The starting design is a 63-residue helical minibinder that lies against a largely hydrophobic, helical patch of a prenyltransferase from Desulfovibrio.

Target sequence: MERDGKDIPLVTDLDGTLVAGDTLVEGVKDLLARRPWMCCVLPFWVARGRRFFKKQLAPWSAAACLRMPLNASVADLLGEAARTGRRVCLATAAYEEVAEAMRVRLPLFDAVFATTSAVNLKGGHKARFLSEMFGRGGFDYFGDSTADLPVWAEARKAYVIGDAALAERVRSLNPEVMCIVPRWTQEPYGVS

Starting binder: SLEREQKRAYESMSPADRRRLAKTILLAARGDFRRARREAGKLSPKFRRFYREYARKLGIPLR

Predicted starting complex, target first:
Amino acid sequence: MERDGKDIPLVTDLDGTLVAGDTLVEGVKDLLARRPWMCCVLPFWVARGRRFFKKQLAPWSAAACLRMPLNASVADLLGEAARTGRRVCLATAAYEEVAEAMRVRLPLFDAVFATTSAVNLKGGHKARFLSEMFGRGGFDYFGDSTADLPVWAEARKAYVIGDAALAERVRSLNPEVMCIVPRWTQEPYGVS
Amino acid sequence: SLEREQKRAYESMSPADRRRLAKTILLAARGDFRRARREAGKLSPKFRRFYREYARKLGIPLR
């Protein structure tokens, strides 16, 4: 007898899945718009590695995260899951300060998992982390890009945002796949 | 101050180098490091020399 979904955590990615675009890219754009001379510094941060770069940009990316359009299609499903007592988690390659900004903006998450100075929570690393945490097939997952392929392969149900061709590719890894059409909104979500 | 040095360095760059550097950074932010490296390689020799001197002055490793 297969368990129904209410005991299975619902896990979402952030960039391109729950928010419109990439919080790191938007953070960089905002930084350079306001402090253009920082373009002389940023290459040094890039050279120090992705985790270091994300850490340095985190205040800007977090600010961007608070204002970027939300995906109402995903947010509505997460909200309904939370209201019925189902665990809802955020698992993002974004730095931990950015994940915390989203937790504040959309206060429905039971847990957030993010990139730290120790680990870049992306691709295979994210897949392994979630499988160790919840078991293989022990979580449902929302994602939007090829970086999510390893995670979808370990998920019970795979939700693919806005890309039917990618959803077809995911089907070969996980037949429990559904493509979700995004619905981007400018309104604050979760406060009313 | 460090900010004054950063502003001075920026002001000494050509507009072309400024645009290319911004593009390089945004490519890196998107995770496209291959294209970011290729774009960075197109920076002028004067900027590359300046960049090494600037990094040294600030004690910033170039790795």

The binder's first helix gathers around the target's Trp37. Its second helix covers a surface running from target Val25 and Val28 to Pro43 and Val46, its third reaches target Arg50, and its fourth rests on target Phe44. All structures and outcomes here are computed predictions, untested by experiment. Each design is compared with the current lead, initially the starting binder.

## Design 1: Leu26→Asp

Leu26, in the binder's second helix, rests against target Val28. It becomes aspartate, and the predicted outcome for binding is a steep decline. No reliable bound arrangement emerges, so there are no new contacts to inspect. A likely cause is the cost of stripping water from a charged group beside a hydrophobic valine.

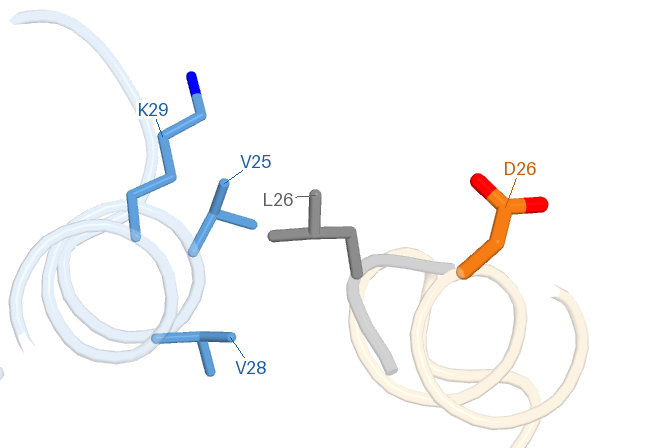
Leu26→Asp, with the old side chain in gray, the new one in orange, and target Val25, Val28 and Lys29 in blue. Dashes in these pictures mark polar contacts in a single prediction; the text goes by what most predictions agree on, which may be fewer bonds.

## Design 2: Leu26→Gln

The same leucine on target Val28 now becomes glutamine, which is polar but neutral. Upon this edit, the complex is predicted to form less readily. Gln26 finds no lasting partner. Binder Phe33 picks up target Val46 and binder Tyr51 picks up target Cys40, but these apparently cannot make up for the lost hydrophobic contact.

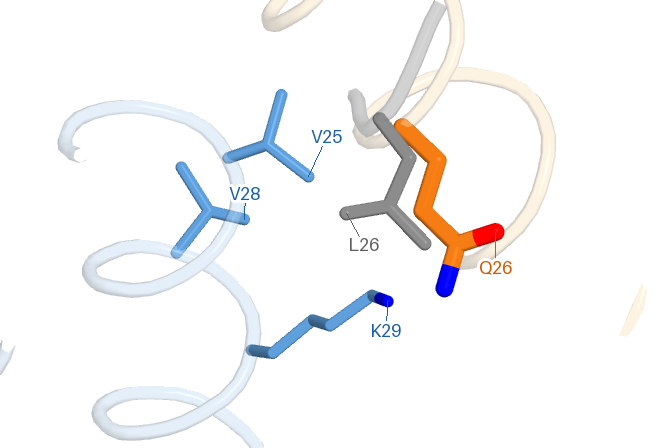
Leu26→Gln beside target Val25, Val28 and Lys29.

## Design 3: Glu3→Arg

Glu3, early in the binder's first helix, lies against target Trp37. With arginine here, the binder is expected to underperform the current lead by a wide margin. It cannot be placed on the target with confidence. The edit reverses a charge near target Arg35, so repulsion is a plausible explanation.

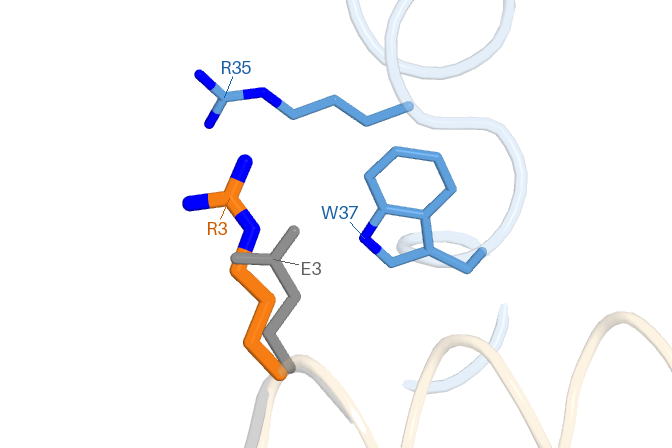
Glu3→Arg with target Arg35 and Trp37.

## Design 4: Leu21→Phe

In the binder's second helix, Leu21 touches target Cys39 and Pro43. It is changed to phenylalanine, and the result is a large drop in predicted binding. The ring keeps both partners and adds target Cys40, while binder Met13 and Phe33 reach target Cys39 and Val46, respectively. These contacts do not explain the drop, though the ring may fit awkwardly.

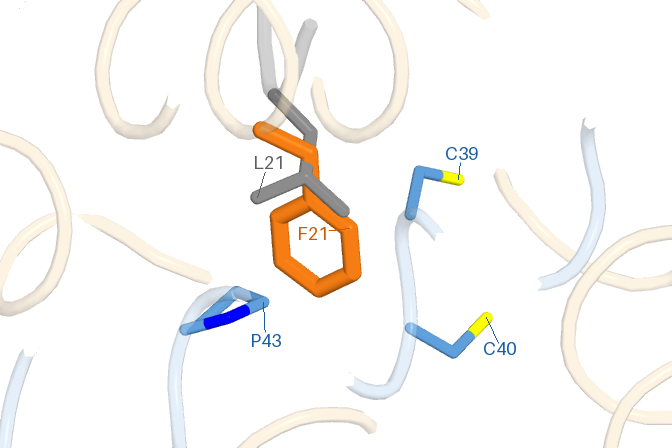
Leu21→Phe with target Cys39, Cys40 and Pro43.

## Design 5: Ala9→Met

Ala9, in the binder's first helix, only grazes target Cys40. Upon its replacement by methionine, the modelled complex forms more readily. Met9 settles against Cys40, suggesting that its long, flexible, nonpolar side chain fills space that alanine leaves open. This design becomes the current lead.

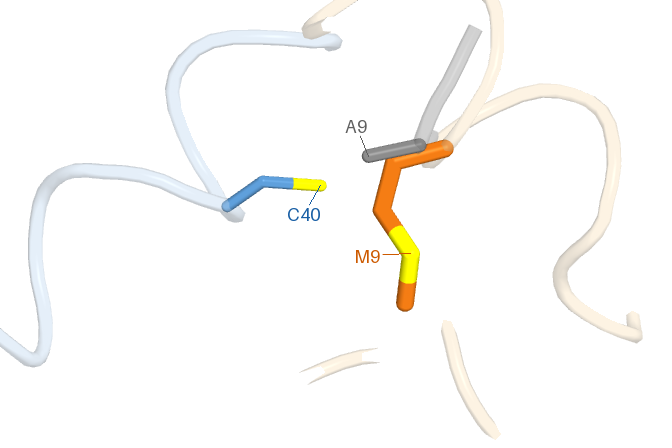
Ala9→Met next to target Cys40.

## Design 6: Leu21→Trp

In the current lead, Leu21 contacts target Cys39. With tryptophan in its place, the binder is predicted to fall far short of that lead. No trustworthy bound structure results. Tryptophan is bulkier still than phenylalanine, and the two results suggest that this site does not accommodate aromatic rings well.

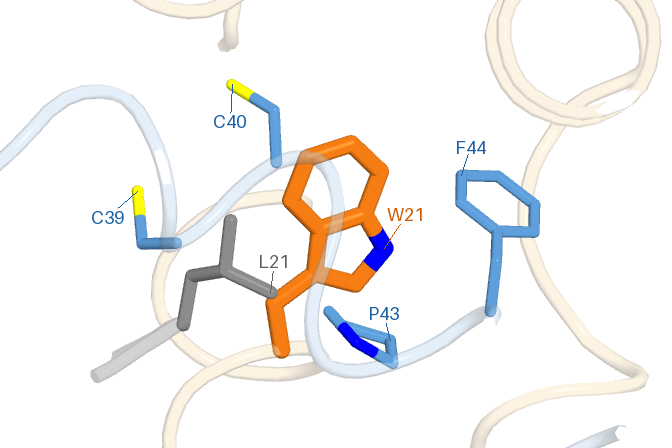
Leu21→Trp among target Cys39, Cys40, Pro43 and Phe44.

## Design 7: Ala29→Gly

Ala29, in the binder's second helix, nestles against target Val25 and Phe53. It is trimmed to glycine, and computed binding declines sharply. The binder's placement becomes uncertain. Glycine removes the methyl group that meets the target and also tends to loosen helices, so either effect could be responsible.

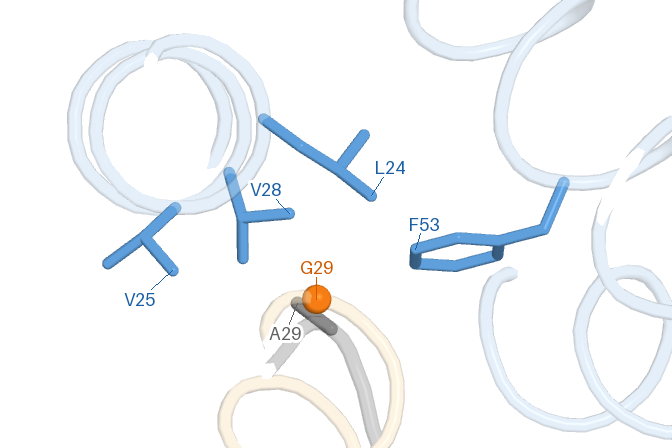
Ala29→Gly with target Leu24, Val25, Val28 and Phe53.

## Design 8: Tyr10→Phe

Tyr10, in the binder's first helix, sits against target Pro36, Trp37 and Cys39. Upon the switch to phenylalanine, the complex is expected to form about as readily. Phe10 keeps the same partners, which suggests that the ring does the work and the hydroxyl adds little. The current lead retains tyrosine.

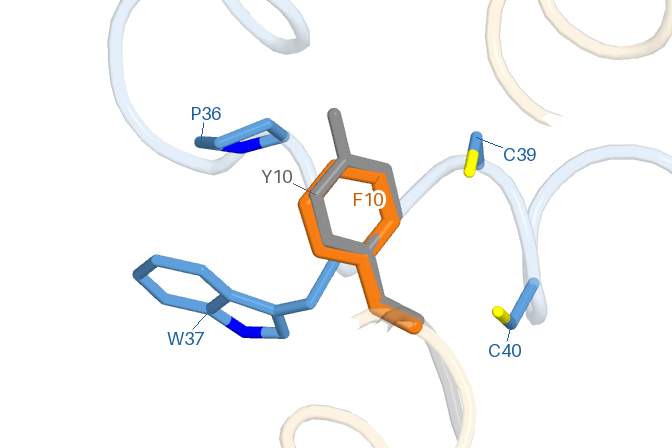
Tyr10→Phe with target Pro36, Trp37, Cys39 and Cys40.

## Design 9: Phe33→Tyr

Phe33, in the binder's third helix, just brushes target Arg50. With tyrosine here, the binder is predicted to outperform the current lead. Tyr33 forms a hydrogen bond to Arg50, so the added hydroxyl probably helps by giving the arginine a polar partner. The edit is carried forward alongside Met9.

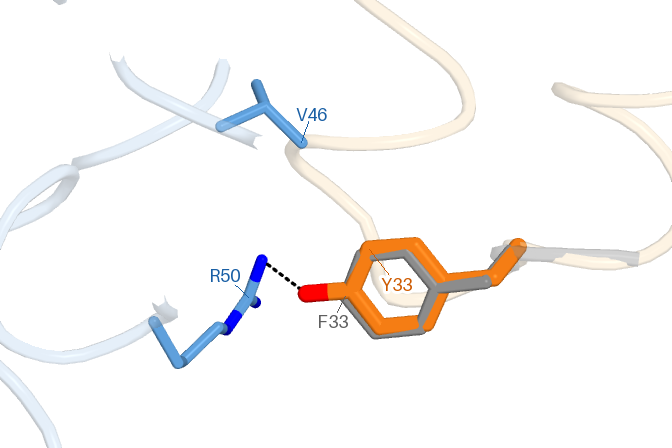
Phe33→Tyr near target Val46 and Arg50.

## Design 10: Arg30→Val

Arg30, in the binder's second helix, leans on target Val25. Valine is substituted, and the predicted outcome for binding is a decline. Val30 only skims target Val25 and Arg50. Although the edit removes a positive charge near target Lys29, valine seems too short to replace the packing supplied by arginine's long side chain.

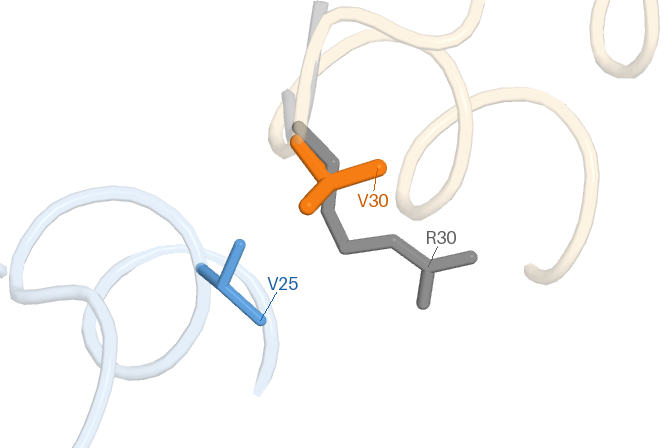
Arg30→Val beside target Val25.

## Design 11: Ala28→Glu

The binder's Ala28, also in the second helix, touches target Val46 and makes a backbone hydrogen bond with target Arg50. Upon the edit to glutamate, the modelled complex forms about as readily. Both interactions persist and no salt bridge appears, so the new charge seems to add little. Alanine stays.

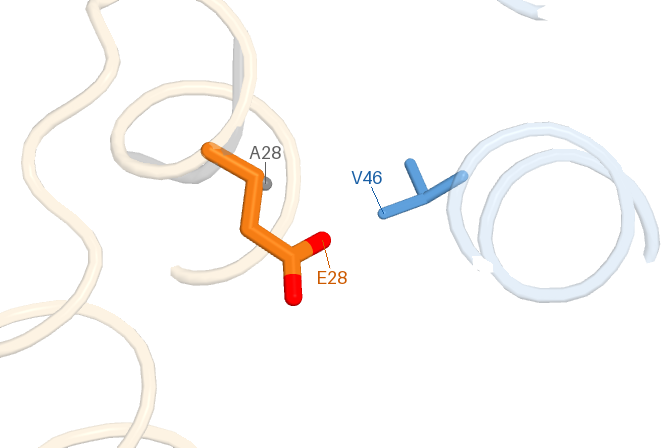
Ala28→Glu next to target Val46.

## Design 12: Leu26→Arg

Binder Leu26, still resting on target Val28, is exchanged for arginine. This binder is predicted to trail the current lead badly. Arg26 lies against target Lys29 instead of Val28. Giving up a hydrophobic contact while bringing like charges together probably accounts for the loss.

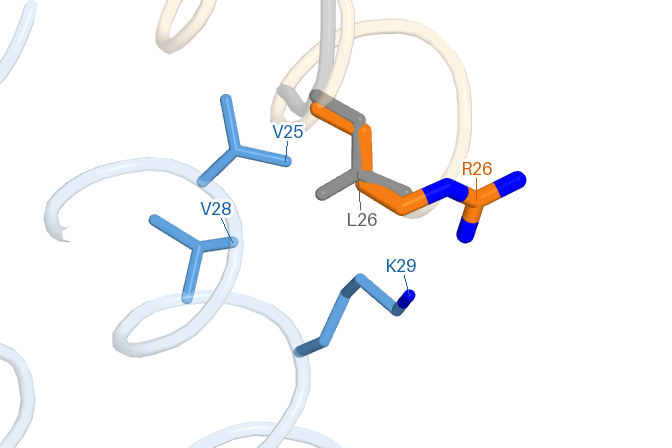
Leu26→Arg with target Val25, Val28 and Lys29.

## Design 13: Lys7→Arg

Lys7, in the binder's first helix, runs alongside target Trp37. It becomes arginine, and predicted binding is essentially unchanged. Arg7 keeps the contact, presumably because either long, positively charged side chain can lie against the tryptophan ring. The current lead keeps lysine.

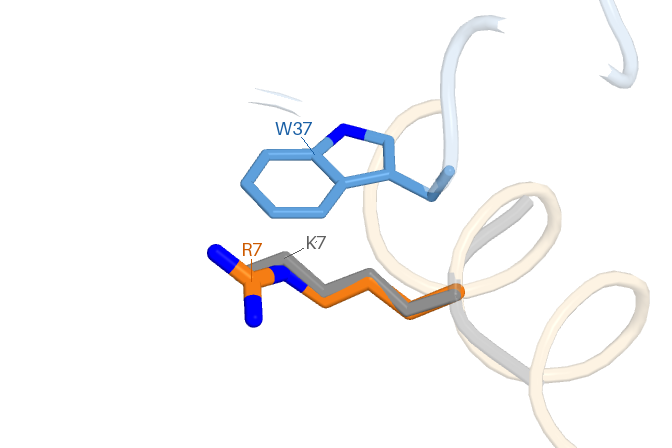
Lys7→Arg alongside target Trp37.

## Design 14: Leu26→Tyr

Tyrosine is next to replace binder Leu26 at its contact with target Val28. Upon this edit, the complex is expected to form less readily. Tyr26 holds on to Val28 and also reaches target Lys29 and Leu32, so lost contacts are not the explanation. Leucine's smaller, wholly nonpolar side chain may simply fit better.

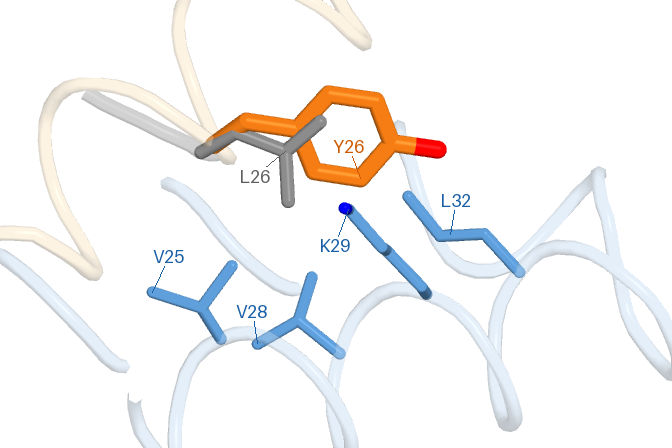
Leu26→Tyr with target Val25, Val28, Lys29 and Leu32.

## Design 15: Leu21→Ser

Binder Leu21, which touches target Cys39, shrinks to serine. In the prediction, this binder greatly underperforms the current lead.

Ser21 still touches Cys39 and hydrogen-bonds to its backbone. Binder Met13 gains target Cys39 and binder Ile25 gains target Val28 and Phe53, while binder Tyr54 loses target Phe44. The interface appears to shift around the smaller residue, and a hydrogen bond is probably poor compensation for leucine's nonpolar bulk.

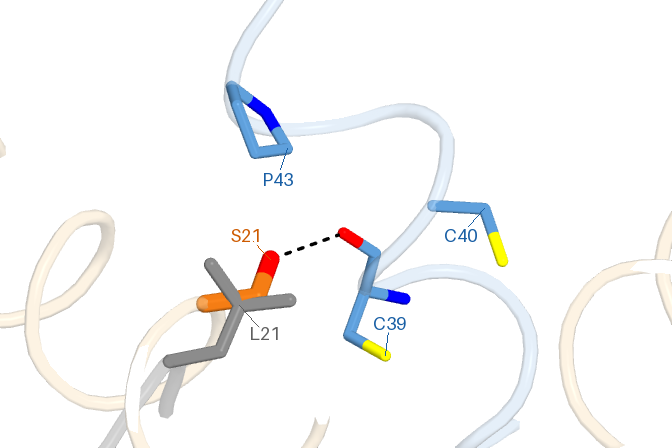
Leu21→Ser with target Cys39, Cys40 and Pro43.

## Design 16: Glu3→Leu

Binder Glu3, against target Trp37, is changed to leucine. The computed outcome for binding is no real change. Leu3 keeps the tryptophan contact, and binder Tyr54 gains target Cys40. A negative charge thus seems dispensable here, which points to arginine's positive charge as the earlier problem. Glutamate remains in the current lead.

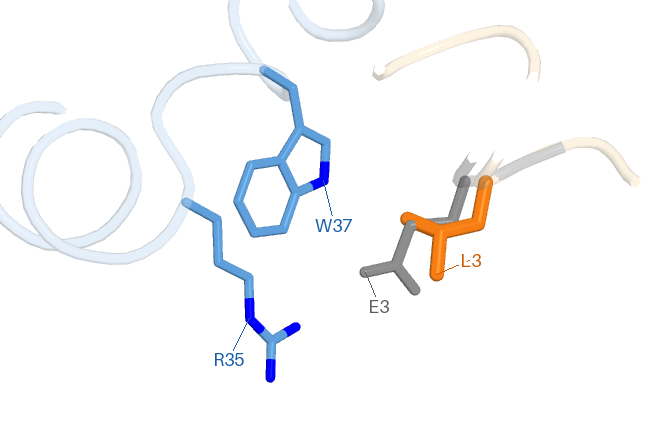
Glu3→Leu with target Arg35 and Trp37.

## Design 17: Gln6→Ala

Gln6, in the binder's first helix, contacts target Val41. Upon its shortening to alanine, the complex is predicted to form far more readily. Ala6 sits against target Cys40, binder Leu2 gains target Val41 and Phe44, and binder Glu3 forms a hydrogen bond to target Trp37. The small, helix-friendly side chain likely lets this end of the helix settle closer. The edit is kept.

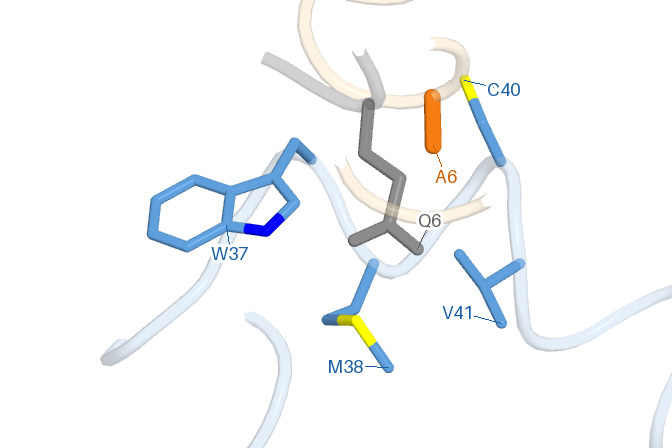
Gln6→Ala with target Trp37, Met38, Cys40 and Val41.

## What this target wants

Design 17 is the best of the series. It combines Gln6→Ala, Ala9→Met and Phe33→Tyr, and its predicted binding is far better than that of the starting design, with a confidently modelled interface.

Final binder: SLEREAKRMYESMSPADRRRLAKTILLAARGDYRRARREAGKLSPKFRRFYREYARKLGIPLR

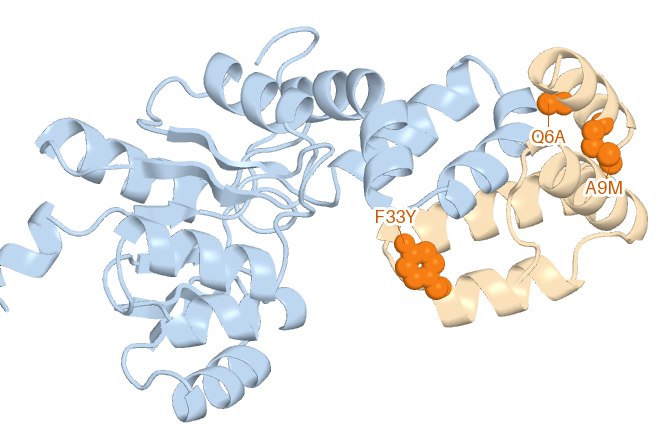
The whole final complex, with the target in pale blue, the binder in pale orange, and binder Ala6, Met9 and Tyr33 as orange spheres.

The predictions favor a closely fitted, mostly nonpolar interface. In the binder's first helix, that means a small residue at position 6 and a longer hydrophobic one at 9, both meeting target Cys40. Around target Trp37 there is more freedom: binder position 3 accepts glutamate or leucine, 7 accepts lysine or arginine, and 10 accepts tyrosine or phenylalanine.

The second helix is more demanding. The predictions prefer leucine at 21 against target Cys39, leucine at 26 against target Val28, alanine at 29, and the reach of arginine over valine at 30, while 28 tolerates glutamate. In the third helix they favor tyrosine at 33, although its hydrogen bond to target Arg50 is not evident in the final complex. Binder Phe50, Tyr51, Tyr54, Leu58 and Ile60 surround target Phe44, but no edit probes them.

The choices to avoid, on these predictions, are aromatic rings or serine at binder position 21, glycine at 29, arginine at 3, and polar or especially charged side chains at 26. Extra contacts alone are a poor guide, since this surface appears to reward side chains whose size and polarity match the space they occupy.